The target was glutathione transferase from Suillus.

Target sequence: MKSIGATPIGRKDRQGADVYTIPVLSDPNTGAIITDTLEIASYLEKTYPEKPIFPNNSEPFIRELNSTFASLLLPAIKPLFARTAEILSPVSGKFFTEARSVYVPLPWGVEHDEDWDPLEKMYNTVYEWYQKTEGKWIMGDAFSYADITVASSLLWYKRVVKEDEWARISSWNGGKWVQLLADVEQECNLA

Starting nanobody sequence: EVQLLESGGGEVQPGGSLRLSCAASGFTVSDHIMSWYRQAPGKQREWVSTILDETFLFYAESVKGRFTISRDNAKNTLYLQMSSLRAEDTAVYYCAKPGAGFGYPDDGDDNYFYWGQGTLVTVKP

A model of the two together, with the target as the first chain:
Amino acid sequence: MKSIGATPIGRKDRQGADVYTIPVLSDPNTGAIITDTLEIASYLEKTYPEKPIFPNNSEPFIRELNSTFASLLLPAIKPLFARTAEILSPVSGKFFTEARSVYVPLPWGVEHDEDWDPLEKMYNTVYEWYQKTEGKWIMGDAFSYADITVASSLLWYKRVVKEDEWARISSWNGGKWVQLLADVEQECNLA
Amino acid sequence: EVQLLESGGGEVQPGGSLRLSCAASGFTVSDHIMSWYRQAPGKQREWVSTILDETFLFYAESVKGRFTISRDNAKNTLYLQMSSLRAEDTAVYYCAKPGAGFGYPDDGDDNYFYWGQGTLVTVKP
């Protein structure tokens, strides 16, 4: 990436930079992901009120769905935590590992193919949710906060895993996850 | 053509039970996310329950433990079993299916769902 721009385009954004870039890199735990995606959701609702992210008064449902997604992701998150710790500075990596190992016990396996099986199963489950709709979004034609939450988890992996590991994730479910990231980036003008 | 027909509403005493049905045609209920919503007089339509599949069932906090969503694939029908009914459950109940929509999301006509015409549930005071 050659530049980091303002929301919705460009290099600098007085309001959007935190929403689009920082949640993936600054605090990657499951609770922080949900919290960071809520900040993205709040920004989008305030900035683009004509494009709602809780269609048909669905906010209570989408919050329950996102909580379920977090519960599915947490048992599968070890490769993500391992790779996140590796890309941080030594001080930040130690702090991250100490904070997260309280609820996701070490060791965090990432070297063997079977270490990725729990993550593949989690995304297979989410893929089945998408297969129960006639549109590209989990709510059908309606973009929502649920899609932001799934995409945020994928962005976190994309930023921290090795190139061949991202290629592995990209191959799952007929390439759905690469397509979803592209679709969300277009919808939110994150390009 | 997608059609949704709710039935099973009526008057009931507090603490009573009702089962709502939503007969679907034009699609297979088990292949889709299906939801129940309700609208009390003078209020916005609110979410009640959603089924993704038999493993993933979701309920609004106000109905948890009292309502059960289910479906019968042979009859292509969605159900809402309601028990321990309260006066605040009085509303028109709608089943809903996500759809392709008829326009852009910002069209303002709520094309994101197909809706039935609703069935009235009245819980006597």
């Amino acid at each position: 990436m050659k530049s980091i721009g303002a929301t919705p385009i460009g290099r600098k954004d007085r309001q959007g930079a935190d929403v689009y870039t920082i949640p993936v890199l600054s605090d990657p735990n499951t609770g922080a992901i949900i919290t960071d995606t809520l900040e993205i959701a709040s920004y989008l609702e305030k900035t683009y009120p004509e494009k709602p992210i809780f269609p048909n008064n669905s906010e209570p449902f989408i919050r329950e769905l996102n909580s379920t997604f977090a519960s599915l992701l947490l048992p599968a998150i070890k490769p993500l935590f391992a790779r996140t710790a590796e890309i941080l500075s030594p001080v930040s990596g130690k702090f991250f590992t100490e904070a997260r190992s309280v609820y996701v016990p070490l060791p965090w396996g990432v070297e063997h193919d079977e270490d990725w099986d729990p993550l593949e199963k989690m995304y297979n489950t989410v893929y089945e949710w998408y297969q129960k709709t006639e549109g590209k979004w989990i709510m059908g034609d309606a973009f929502s906060y649920a899609d932001i939450t799934v995409a945020s988890s994928l962005l976190w992996y994309k930023r921290v895993v090795k190139e061949d590991e991202w290629a592995r994730i990209s191959s799952w479910n007929g390439g759905k996850w690469v397509q979803l990231l592209a679709d969300v980036e277009q919808e939110c003008n994150l390009a | 053509e997608v059609q949704l027909l709710e039935s099973g509403g009526g008057e009931v005493q507090p603490g009573g039970s009702l089962r709502l049905s939503c007969a679907a045609s034009g699609f297979t209920v088990s292949d889709h996310i299906m939801s129940w919503y309700r609208q009390a007089p003078g209020k916005q339509r609110e979410w009640v329950s959603t089924i993704l599949d038999e493993t993933f069932l979701f309920y609004a906090e106000s109905v948890k433990g009292r309502f059960t969503i289910s479906r019968d694939n042979a009859k292509n029908t969605l159900y809402l079993q309601m028990s321990s009914l309260r006066a605040e459950d009085t509303a028109v109940y709608y089943c809903a299916k996500p759809g392709a929509g008829f326009g852009y999301p910002d069209d303002g006509d709520d094309n994101y769902f197909y809706w039935g015409q609703g069935t009235l549930v009245t819980v006597k005071p």

All structures and outcomes described here were computed rather than measured, and remain plausible but unverified predictions.

The first candidate, H32Y in the binder's CDR1, outperformed the starting design in silico. His32 had rested against target Glu134 and formed a hydrogen bond with it. Tyr32 kept both interactions and also reached target Thr133, suggesting that the larger ring covered more of this loop while still offering a polar partner. The change was carried forward.

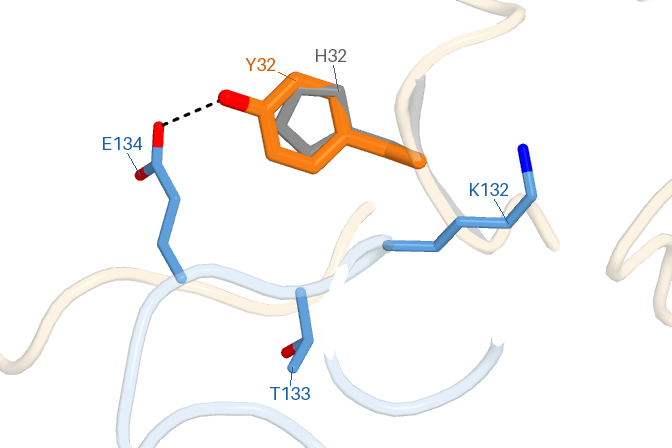
H32Y beside target Lys132, Thr133 and Glu134, with the old side chain in gray, the new one in orange and target residues in blue. Here and below, any dashes link polar atoms that lie close in one sampled model; the text goes by what most predictions agree on, which may be fewer bonds.

Combining M34I in CDR1 with N111A in CDR3 left predicted binding about level with the best design so far. Neither position made a steady target contact before or after. Elsewhere, binder Asp109 and Asp110 gained backbone hydrogen bonds to target Asn56, while binder Ile33 lost its packing against target Lys132. Neither change was kept.

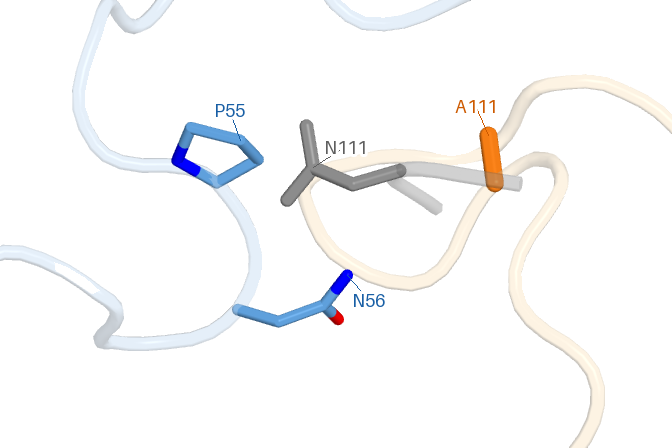
N111A with target Pro55 and Asn56.

With F58S in CDR2 and D109L in CDR3, the modelled interaction became far weaker. Phe58 had lain against Phe61, Glu64, Leu65 and Thr68 on a target helix, whereas Asp109 had only grazed target Asn56. The candidate could not be placed reliably on the target. Losing the aromatic ring was a plausible cause, although the two changes were not separated.

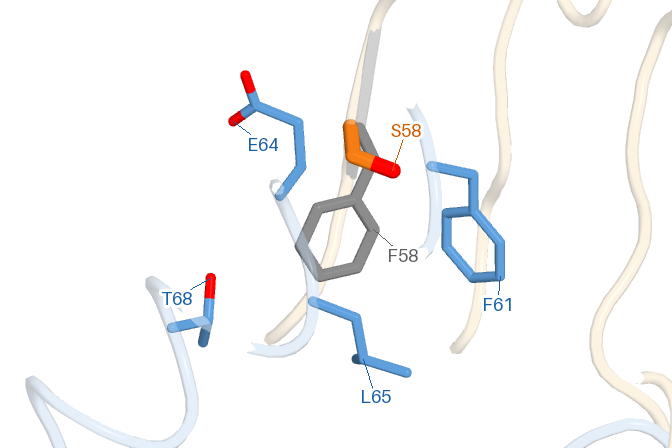
F58S laid onto the earlier design's pose, with target Phe61, Glu64, Leu65 and Thr68.

The CDR2 change F56I had a strongly negative predicted effect. Phe56 had spanned two target helices, touching Thr68 on one and Thr125 and Trp129 on the other, and with isoleucine no dependable binding arrangement emerged. Hydrophobicity alone was apparently insufficient: a short, branched side chain probably could not replace the reach and flat face of the ring.

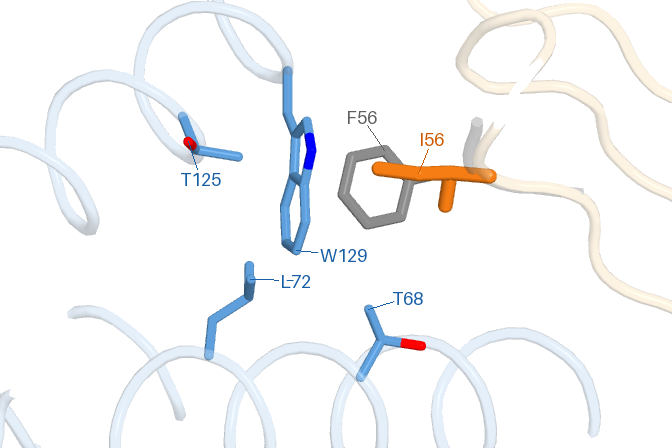
F56I with target Thr68, Leu72, Thr125 and Trp129.

A candidate carrying D53F in CDR2 and P98D in CDR3 underperformed in silico. Asp53 had sat near the like-charged target Glu128, and Pro98 had lightly touched target Thr133, Met139 and Gly140. The binder now adopted a different pose, with Phe53 against target Ala70 and Asp98 in a salt bridge with target Arg100. These contacts therefore belonged to another, less favored arrangement, and both changes were discarded.

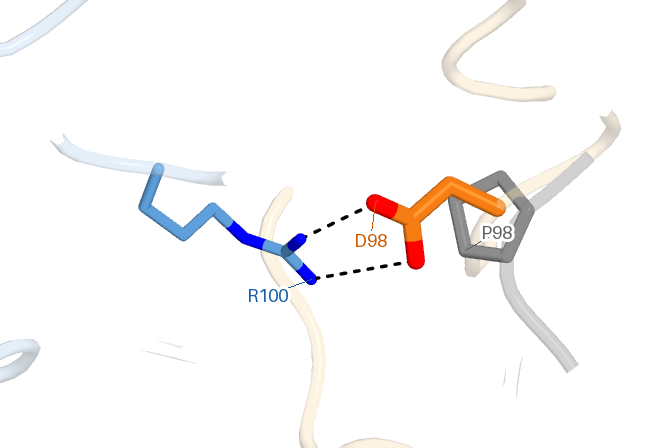
P98D with target Arg100, the old binder laid onto the new pose.

Predicted binding was far weaker after the CDR3 changes P98E and N111S. Pro98 had only skimmed the target and Asn111 had no steady partner, so lost contacts did not explain why the candidate lacked a reliable pose. Proline restricts the backbone and may have helped to shape CDR3.

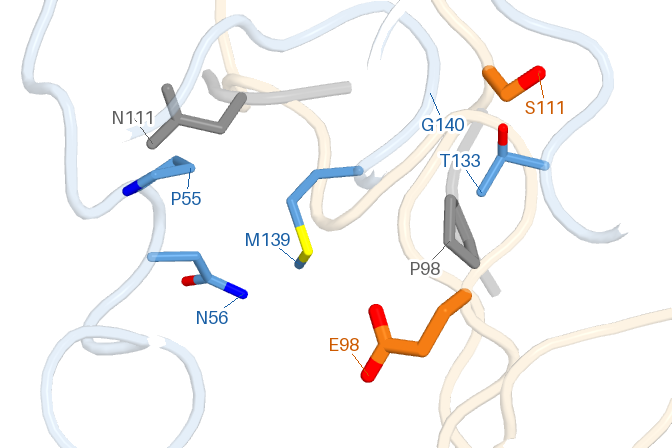
P98E and N111S with target Pro55, Asn56, Thr133, Met139 and Gly140.

L52I, in CDR2, was expected to enhance affinity. Leu52 had contacted target Phe61 and Trp129, while Ile52 contacted only Trp129, so the gain did not come from additional partners. Isoleucine branches closer to the backbone and may have fitted the tryptophan better or steadied the loop. It joined H32Y in the best design so far.

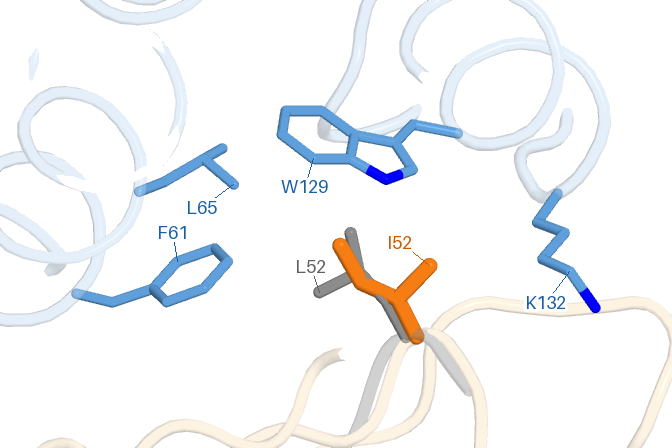
L52I with target Phe61, Leu65, Trp129 and Lys132.

Together, I33K in CDR1 and P98H in CDR3 made the modelled interaction much weaker. Ile33 had packed against target Lys132 and shared a backbone-to-backbone hydrogen bond with it, while Pro98 had made only glancing contacts nearby. No trustworthy pose was found. Placing a positive charge beside Lys132 could have been responsible, as could removing the proline.

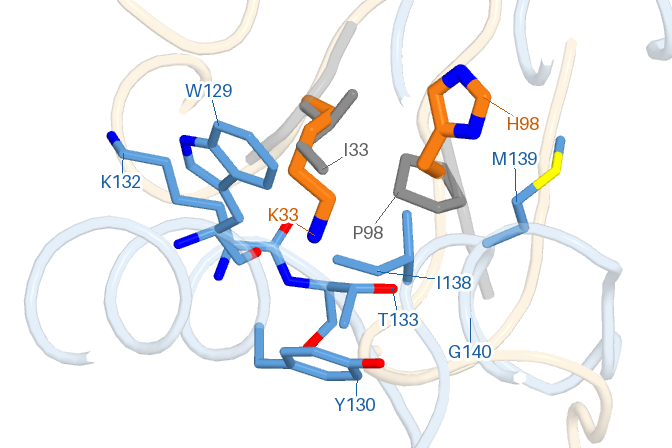
I33K and P98H laid onto the earlier design's pose, with target residues including Trp129, Lys132, Ile138 and Met139.

The predicted effect of G99R, in CDR3, was negative. Gly99 had brushed target Glu134, Met139, Gly140 and Asp141. Arg99 retained only faint contact with the last two and formed no salt bridge despite the nearby acids. The loop may have needed the small size or backbone freedom of glycine.

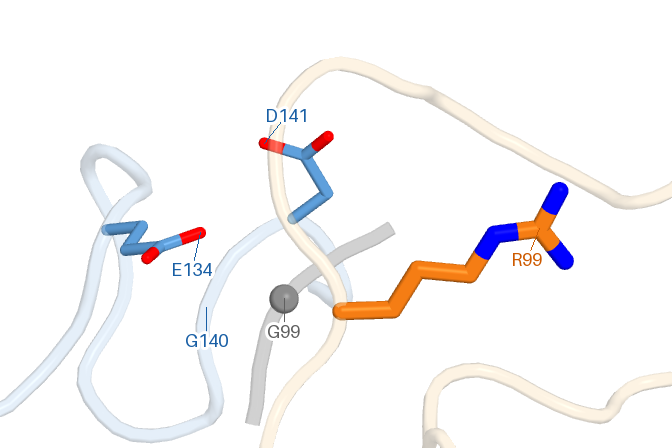
G99R with target Glu134, Gly140 and Asp141.

In CDR1, I33F was expected to reduce affinity. The backbone hydrogen bond with target Lys132 survived, but the side chain now lay against target Met139 instead of Lys132. A bulkier hydrophobic group thus seemed to suit this spot less well, and isoleucine was retained.

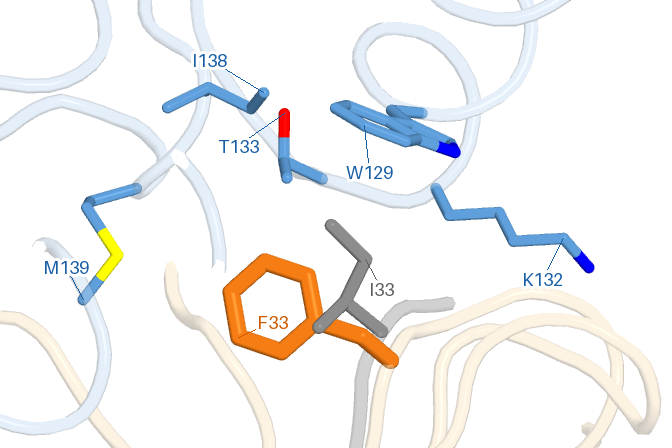
I33F with target Trp129, Lys132, Thr133, Ile138 and Met139.

The CDR3 pair F102R and F113Y gave stronger predicted binding. Position 102 had no steady target contact with either side chain. Phe113 had touched target Asn56 and Met139, whereas Tyr113 touched only Asn56, and binder Ile52 gained a backbone hydrogen bond to target Lys132. A more polar ring may have suited the asparagine, or arginine may have suited an exposed position, but neither change could be credited alone. Both entered the best design so far.

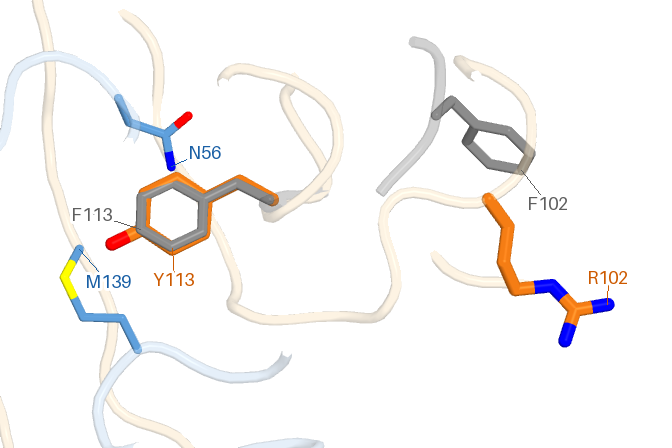
F113Y and F102R with target Asn56 and Met139.

Y114F, also in CDR3, had an essentially neutral predicted effect. Either ring made only marginal contact with target Glu134, suggesting that the hydroxyl mattered little. Binder Tyr112 gained packing against target Pro55, while binder Asp110 lost its backbone hydrogen bond to target Asn56. Tyrosine stayed in place.

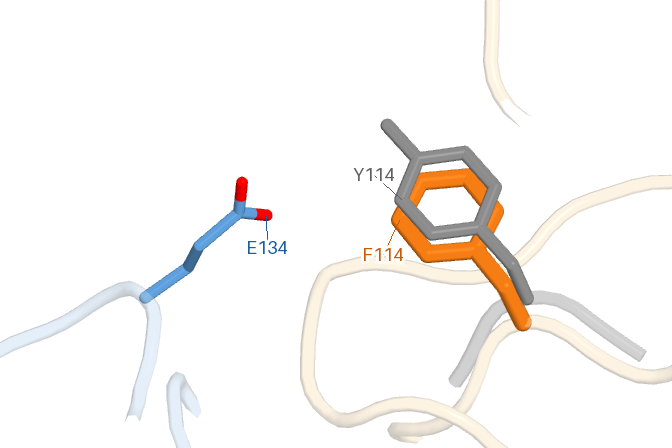
Y114F with target Glu134.

The candidate with T50W in CDR2 underperformed by a wide margin in silico. Thr50 had rested on target Phe61, and Trp50 kept that contact while adding target Met139. Binder Tyr112 also reached target Pro55, but binder Tyr32 lost its packing with target Thr133, and binder Asp110 its backbone hydrogen bond to target Asn56. The large indole probably disturbed the fit of the surrounding interface.

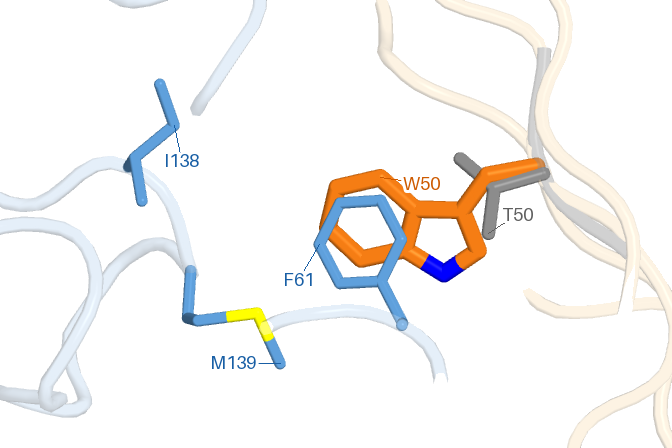
T50W with target Phe61, Ile138 and Met139.

F58N in CDR2, combined with P98H in CDR3, was expected to reduce affinity sharply. The changes removed the ring that had covered target Phe61, Glu64, Leu65 and Thr68, and the proline that had grazed target Lys132, Thr133 and Glu134. The resulting pose was uncertain. This echoed earlier candidates altered at either position, again without showing which loss mattered more.

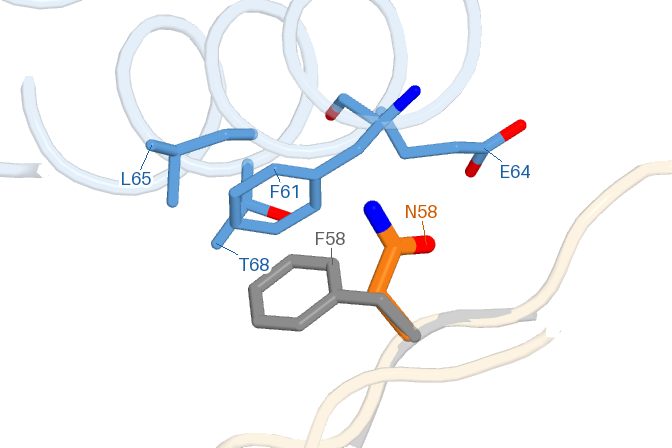
F58N laid onto the earlier design's pose, with target Phe61, Glu64, Leu65 and Thr68.

After G99E in CDR3, predicted binding was far weaker than for the best design so far. Gly99 had lightly touched target Glu134 and Asp141, and Glu99 kept only slight contact with Asp141. Because arginine had also been unfavorable, losing glycine was probably costly in itself, and repulsion from the two target acids may have added to the penalty.

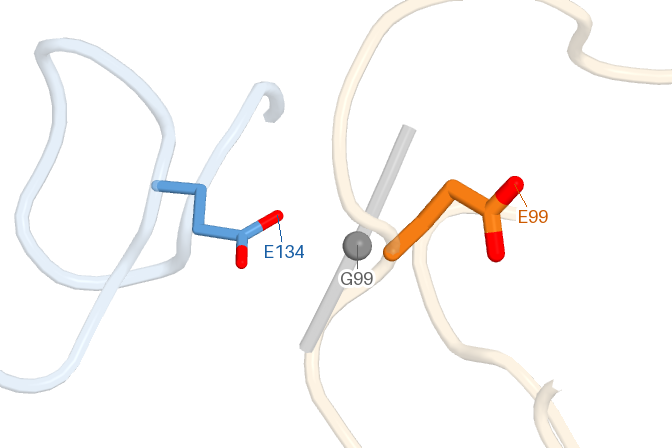
G99E with target Glu134.

The best design overall carried H32Y, L52I, F102R and F113Y. It far outperformed the starting nanobody in silico, and its interface was predicted with confidence.

Final sequence: EVQLLESGGGEVQPGGSLRLSCAASGFTVSDYIMSWYRQAPGKQREWVSTIIDETFLFYAESVKGRFTISRDNAKNTLYLQMSSLRAEDTAVYYCAKPGAGRGYPDDGDDNYYYWGQGTLVTVKP

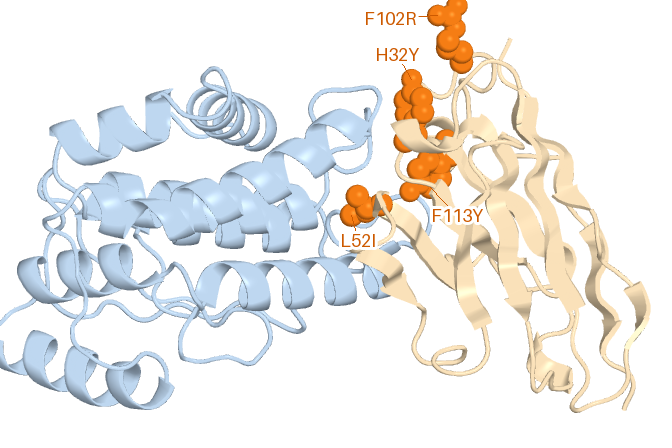
The final complex, with the target in pale blue, the binder in pale orange and side chains that differ from the start as orange spheres.

Taken together, the predictions favored a binder that covered the target's helices with aromatic rings: Trp47 and Phe58 around target Phe61 and Glu64, and Phe56 between target Thr68 and Trp129. Beside these rings, they preferred a small Thr50 and a branched Ile52. Along target Lys132 to Glu134, they favored a hydrogen-bonding tyrosine at binder position 32 and isoleucine at 33, accompanied by backbone hydrogen bonds to Lys132 and a salt bridge from binder Lys97 to Glu134. In CDR3, Tyr113 against target Asn56 was favored jointly with Arg102.

The predictions argued against shrinking Phe56, adding bulk at binder positions 33 or 50, and replacing Gly99 with a side chain of either charge. Phe58 and Pro98 also appeared worth preserving, although that evidence came only from paired changes.